The starting design is a 63-residue helical minibinder set against ribosome-binding factor A, a bacterial protein that helps the small ribosomal subunit mature.

Target sequence: MGRNYRQGRLGEEIKKCISGYLLNGIKDPRLSARIITISAVEVSSDGSYATVYFTPLTLSDEDSREVAKEVLTAFNSAKGLFRTKISHDIKLRHAPELNFKLDSSMEYGRHIDEIIDGFNKPEGNKND

Starting binder: MDINEVLDLFVPLIEAIERGMSEGEARERFREFLDVLEENELLEFAPKYRRIFERVLERKRRQ

Computed backbone of the complex, before any changes:
């Protein structure tokens, strides 16, 4: 068990908080009118930063790249609201700074997995 | 079951509607989804799920 389990628990709490707020509470229609999955929250070792991975549900007649841009813009404009919600719900003195990123691991894993596996051949090094 | 696990049930329903699931079957599956929300004390989120579900059905109807 790694020494980062405390930050992993904070990441899970932040994930739950953001997910709930997206479902009920957030007013920005770019966020409130769409289902957005939070797949992971990774908190830095000192707790000062958190990377929030998200995946918007896109419909077949939508451009997924444009949807992701719109959602990311909305997340970035609402960072203060999310930090306030996190600080309040989790009782943190200082909520971490938030970096919102599109989660490419689930959607891109099927399209580029063979290429990545070929580049990550271990020749005495670890995966990076 | 938490909120993120519940979303993992909703997304496949939306994808099935996109692939051509009939409206009747979609409404039956959505009712089952609402039962899952209720069993997990998450029914307060049902209005958002319903709005998106109805919007997806409406978009399919117009295509």
């Amino acid at each position: 068990m790694g020494r980062n389990y405390r930050q992993g628990r904070l990441g899970e709490e932040i994930k739950k908080c953001i997910s709930g707020y997206l479902l009920n509470g957030i007013k920005d229609p770019r966020l409130s009118a769409r289902i957005i999955t939070i797949s992971a929250v990774e908190v830095s070792s000192d707790g000062s930063y958190a990377t929030v991975y998200f995946t918007p549900l896109t419909l077949s007649d939508e451009d997924s790249r444009e949807v992701a841009k719109e959602v990311l813009t909305a997340f970035n404009s609402a960072k203060g609201l999310f930090r306030t919600k996190i600080s309040h719900d989790i009782k943190l003195r200082h909520a971490p700074e938030l970096n919102f990123k599109l989660d490419s691991s689930m959607e891109y894993g099927r399209h580029i997995d063979e290429i990545i596996d070929g580049f990550n051949k271990p020749e005495g090094n670890k995966n990076d | 079951m938490d909120i993120n696990e519940v979303l993992d049930l909703f997304v496949p329903l939306i994808e099935a509607i996109e692939r051509g699931m009939s409206e009747g079957e979609a409404r039956e599956r959505f009712r089952e989804f609402l039962d899952v929300l209720e069993e997990n004390e998450l029914l307060e989120f049902a209005p958002k799920y319903r709005r998106i579900f109805e919007r997806v059905l409406e978009r399919k109807r117009r295509q």

All the structures and effects described here come from computation, not experiment.

The binder meets the target with its first and third helices. On helix 1, I3 and N4 lie against the target helix bearing K15, S19 and L23, while L7 and F10 touch target I35. Farther along, I14 and E18 reach the target loop containing L57, L59 and S60.

On helix 3, F45 and Y49 rest against target L23, and K48 hydrogen-bonds to the target backbone at L22, L31, S32 and R34. Binder I52 and R55 sit by target A33, and binder R59 forms salt bridges with target D61 and E62. This design is the first incumbent, the best so far, from which a mutant is made and against which it is judged.

With F10M/R55F in place, predicted binding falls. Binder F10 had leaned on target I35, and R55 had given the backbone of target A33 a hydrogen bond that a phenylalanine side chain cannot supply. The mutant has no reliable modelled pose, so its contacts are unknown, and neither substitution can be blamed alone.

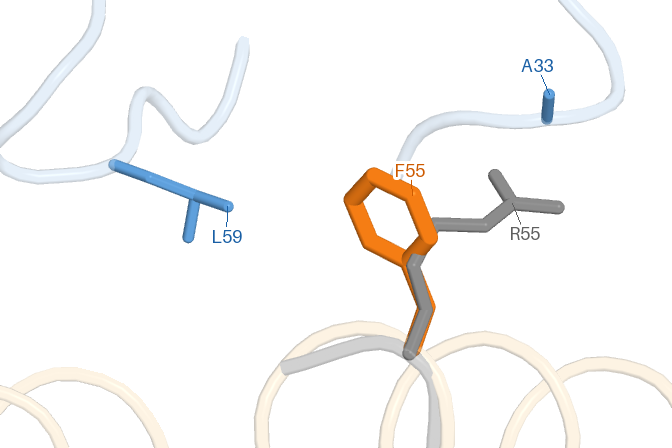
R55F near target A33 and L59, with the mutant laid onto the earlier pose, the old side chain in gray, the new one in orange and target residues in blue. Each close-up shows one of several predicted models, with close polar atoms joined by dashes; a bond that most other predictions lack is treated as absent in the text.

For I3V, computed binding is essentially unaltered. The shorter valine keeps the contact with target L23 but no longer reaches S19. Elsewhere, binder L7 picks up target T37, while N4, I14 and R59 lose their links to target S19, L57 and E62, respectively. These shifts seem to add up to little, and I3 stays.

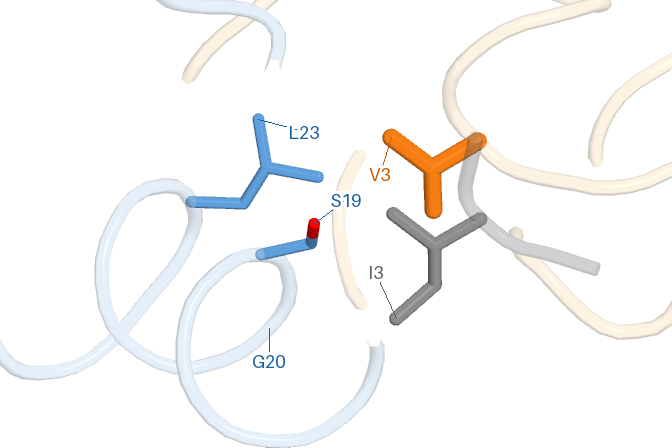
I3V beside target S19, G20 and L23.

For I52F, the model expects binding to rise. Isoleucine at this helix 3 position touched target A33, R34 and I35, whereas phenylalanine spans target I35, L57 and L59. The larger ring plausibly ties those hydrophobic side chains into one cluster. Binder L7 also gains contact with target T37, and K48 with target I35. This mutant becomes the incumbent.

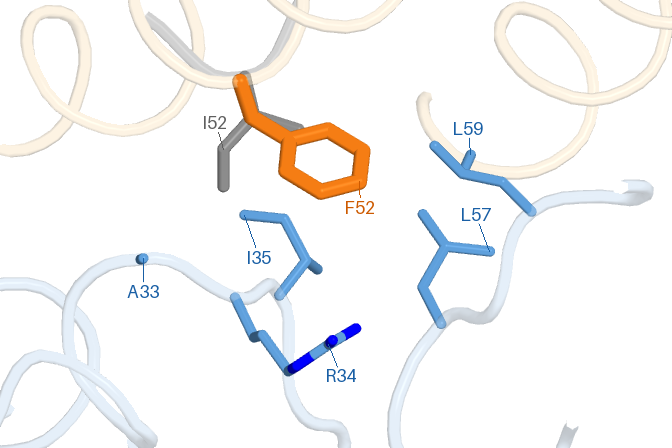
I52F among target A33, R34, I35, L57 and L59.

F52V appears detrimental to predicted binding. Valine still touches target I35 but falls short of L57 and L59, which suggests that the ring's reach to the loop matters. A new contact between binder K48 and target R34 does not make up the difference.

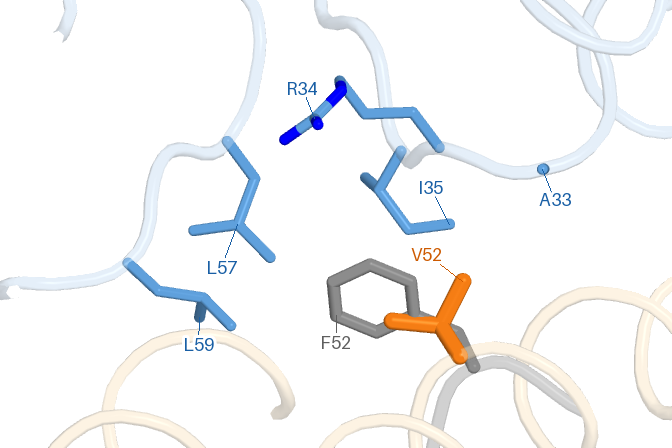
F52V with target A33, R34, I35, L57 and L59.

Where N4M is made, modelled affinity slips. Near the start of helix 1, methionine keeps asparagine's contact with target K15 and extends to target I38 as well. The contacts do not explain the decline, though pinning down a long, flexible side chain may carry a cost.

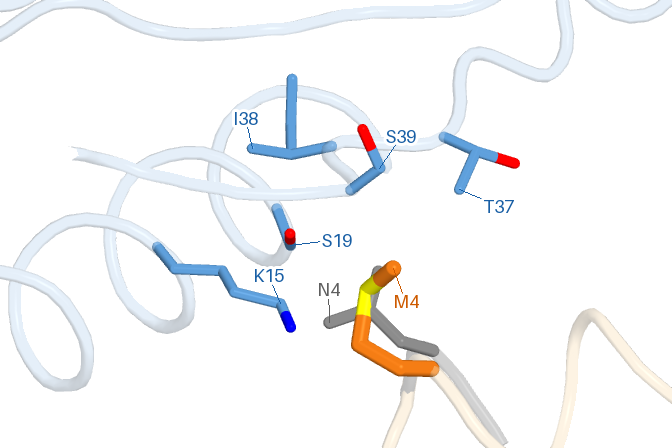
N4M near target K15, S19, T37 and I38.

With F52L in place, computed binding drops. Leucine is hydrophobic too, but it lacks the broad, flat ring that joined target I35, L57 and L59. Shape may therefore matter here, although the mutant's placement is too uncertain to show which contacts survive.

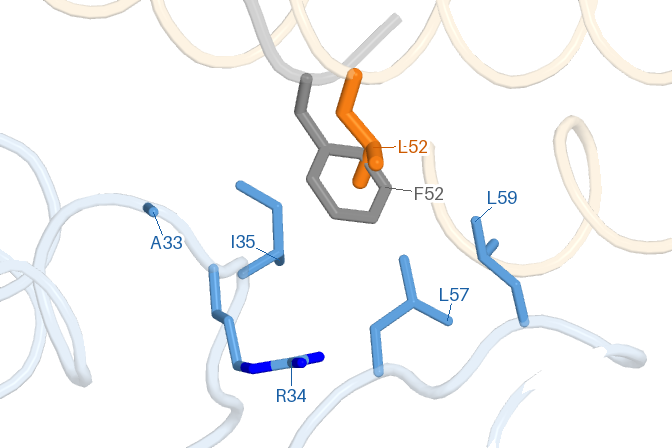
F52L alongside target A33, R34, I35, L57 and L59.

The calculation for K48M gives weaker binding to the target. In the incumbent, this helix 3 lysine lays its carbon chain against target L23, S32 and I35 and offers its charged tip to the backbone of target L22, L31, S32 and R34. Methionine mimics the chain but cannot donate those hydrogen bonds. That is the likely cost, though no dependable pose confirms it.

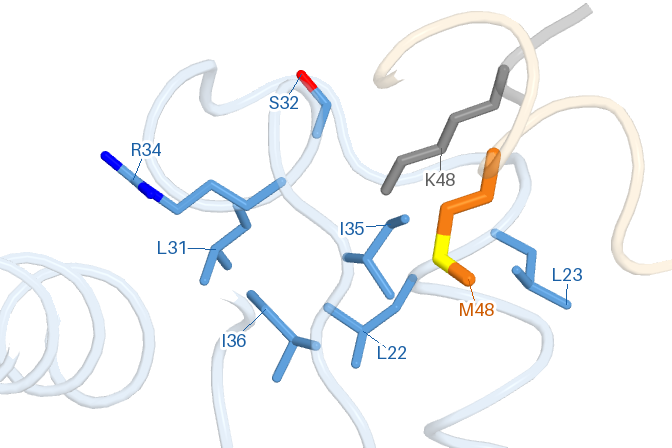
K48M amid target L22, L23, L31, S32, R34 and I35.

For K48Y, the model expects binding to fall. Tyrosine can donate a hydrogen bond, but a neutral hydroxyl on a rigid ring is probably a poor stand-in for an ammonium group among backbone carbonyls. The model cannot place this mutant with confidence either, and lysine stays.

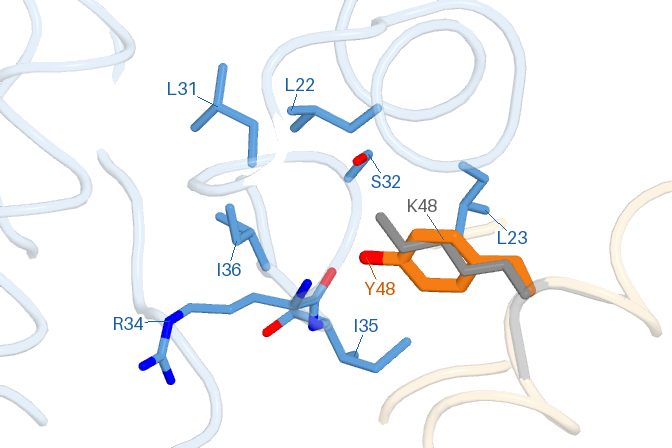
K48Y, laid onto the earlier design's pose, with target L22, L23, L31, S32 and R34.

L7N appears strongly beneficial to predicted binding. In the incumbent, this helix 1 leucine simply rests against T37 on a target strand. Asparagine is similar in size but hydrogen-bonds to that threonine, so the gain plausibly comes from giving a polar spot a polar partner. Binder E18 also settles against target S60. The new incumbent carries L7N/I52F.

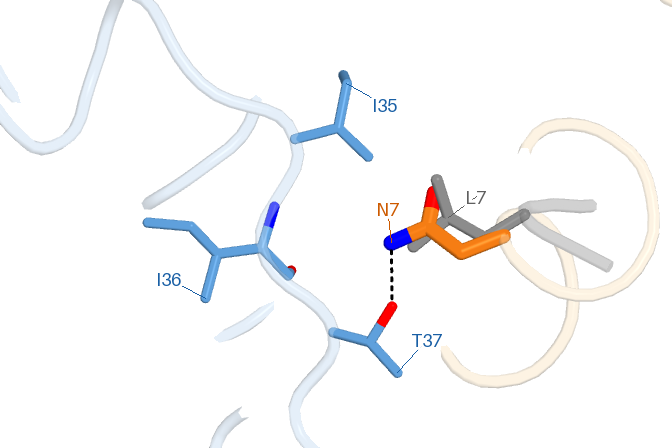
L7N next to target I35, I36 and T37.

Where E18M/R59Y is made, the binder's expected affinity slips. At the end of helix 1, methionine keeps E18's contact with target L59 but gives up its hydrogen bonds to the side chain and backbone of target S60. On helix 3, tyrosine meets target D61 with a hydrogen bond in place of arginine's salt bridge and lets go of target L59.

Binder V56 also loses target L59, and N4 loses a hydrogen bond to target S19. A looser hold on the loop is a reasonable reading, but the two substitutions cannot be separated.

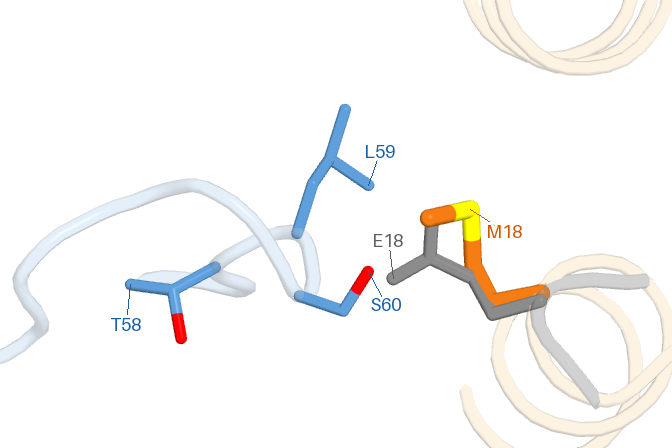
E18M beside target T58, L59 and S60.

With K48N in place, predicted binding falls sharply. Asparagine still touches target L23 and bonds to the backbone of target S32, but the bonds to target L22, L31 and R34 are gone. Together with the methionine and tyrosine mutants, this suggests that the site needs both lysine's reach and its charged, hydrogen-donating tip.

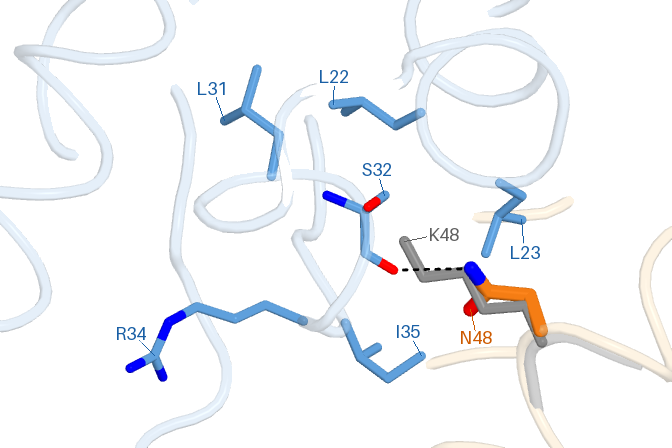
K48N among target L22, L23, L31, S32, R34 and I35.

For E44V, computed binding is about the same. Glutamate and valine alike only graze target N24 from helix 3, so this position probably contributes little. Binder K48 loses its bond to the backbone of target L31 without evident penalty. The incumbent keeps E44.

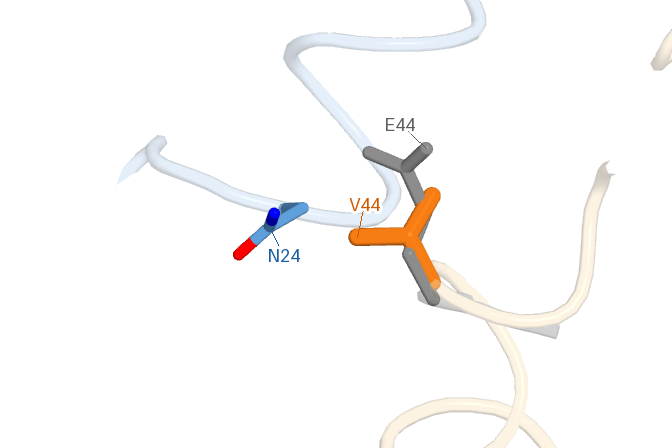
E44V near target N24.

For F52L, now made in the design carrying N7, the model expects binding to fall steeply. This time there is a pose to read: leucine holds on to target I35 but loses L57 and L59, and binder F45 comes away from target G20. That supports the idea that the ring's value lies in bridging to the loop.

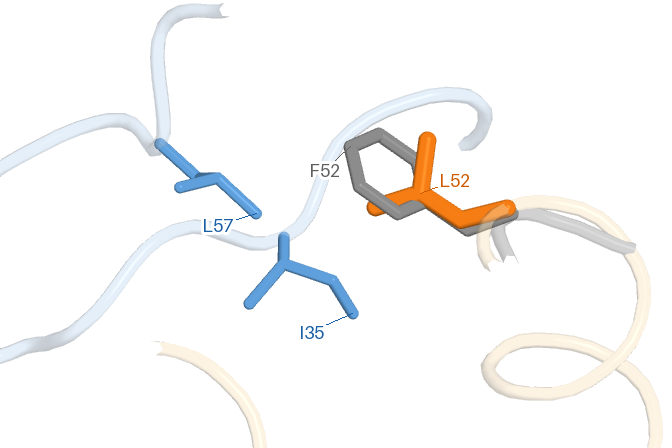
F52L with target I35 and L57, the old binder laid onto the new pose.

R55V appears inconsequential for modelled binding. The helix 3 arginine had hydrogen-bonded to the backbone of target A33, while valine finds no lasting partner on the target. That bond seems dispensable, so its loss alone is unlikely to explain the earlier F10M/R55F result. The substitution is not carried forward.

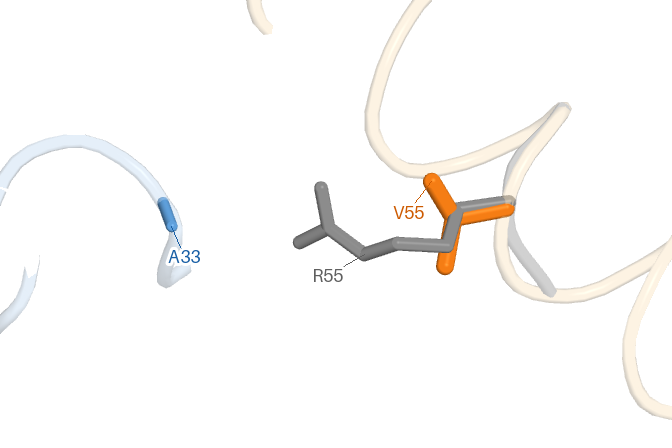
R55V beside target A33.

Where F52V is made in this incumbent, predicted affinity slips. As before, valine retains only target I35, leaving L57 and L59 out of reach. The hydrogen bonding at binder position 7 apparently does not remove the need for a large side chain here.

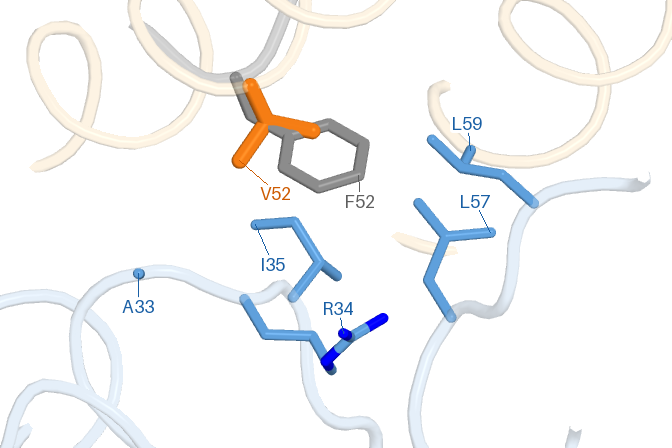
F52V against target A33, R34, I35, L57 and L59.

With N4V/E38R in place, computed binding rises. Valine gives up N4's hydrogen bond to target S19 and nestles against both K15 and K16 on the target helix. Binder D2 gains a salt bridge to target K16, while I3 and K48 lose contact with target S19 and I35, respectively. Position 38, on binder helix 2, makes no persistent target contact before or after.

A compact side chain may suit the carbon stems of those lysines better than the long methionine did. However, E38R also shifts the binder's net charge, and neither substitution is tested alone. Both pass into the incumbent.

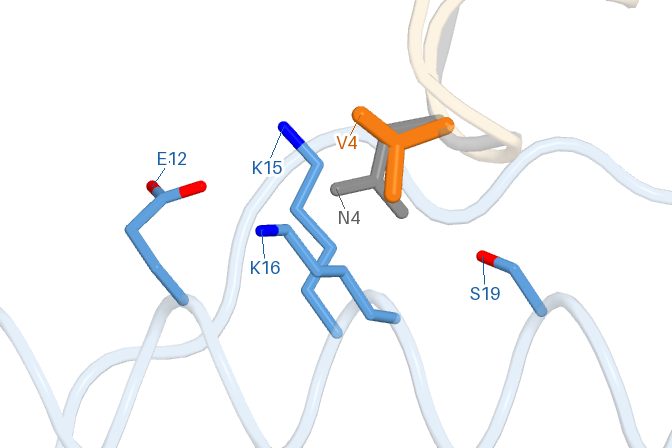
N4V near target E12, K15, K16 and S19.

The calculation for I3Y gives weaker binding. Isoleucine touched target K16 and L23. Tyrosine keeps both, adds target S19 and G20, and hydrogen-bonds to the backbone of target K16. Meanwhile, binder D2 loses its close packing with target K16, and K48 regains target I35 but drops its bond to target L31. The bulky ring may nudge the binder out of position, though the contacts offer no clear explanation.

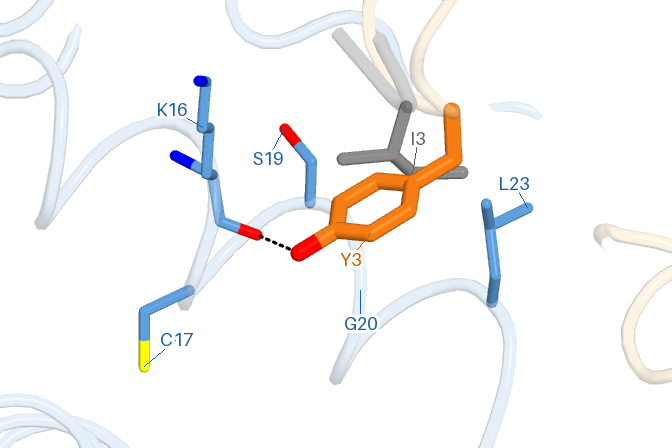
I3Y alongside target K16, S19, G20 and L23.

For I3D/R59W, the model expects binding to fall a long way. Aspartate abandons target L23 and only brushes K16. Tryptophan still lies against target L59, and it touches and hydrogen-bonds to target D61, but the salt bridge is gone.

Although binder K48 regains target I35, helix 1 loosens: D2 loses its salt bridge and V4 its contact with target K16, and N7 loses a hydrogen bond to the backbone of target I36. A charge beside hydrophobic L23 and a missing charge beside D61 on the target could both contribute.

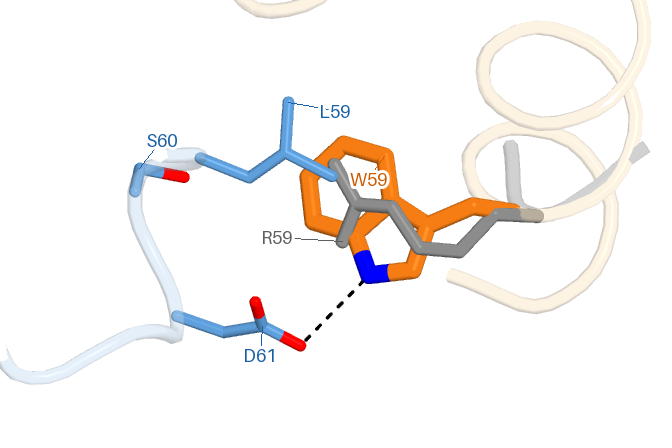
R59W with target L59, S60 and D61, the old binder laid onto the new pose.

The best design overall is N4V/L7N/E38R/I52F. It is predicted to bind far better than the start, and its interface is modelled with confidence.

Final binder: MDIVEVNDLFVPLIEAIERGMSEGEARERFREFLDVLRENELLEFAPKYRRFFERVLERKRRQ

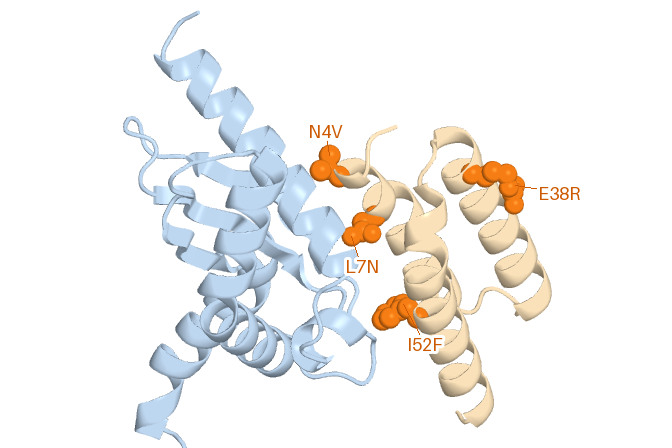
The final complex, with the target in pale blue, the binder in pale orange and the side chains that differ from the start as orange spheres.

Against this target, the predictions most clearly favor lysine at binder position 48, phenylalanine at 52 and asparagine at 7. The lysine reaches the backbone of target L22, L31, S32 and R34, where methionine, tyrosine and asparagine all fare worse. The phenylalanine bridges target I35, L57 and L59, and neither leucine nor valine replaces it. The asparagine supplies hydrogen bonds to target T37 and the backbone of I36.

Around these, the favored design has compact hydrophobic residues at positions 3 and 4 against the target helix, and it pairs binder D2, E18 and R59 with target K16, S60 and D61. The evidence here is softer, since much of it comes from paired substitutions or from contacts alone. Binder F45 and Y49 cover target L23 but are never varied, while positions 44 and 55 accept valine with little predicted effect.

The predictions argue against shrinking position 52, replacing K48, putting a bulky ring at 3 or methionine at 4, and, more tentatively, removing the charges that face the target loop. They also give no automatic reward for extra contacts, favoring side chains whose shape and polarity match the patch of target they face.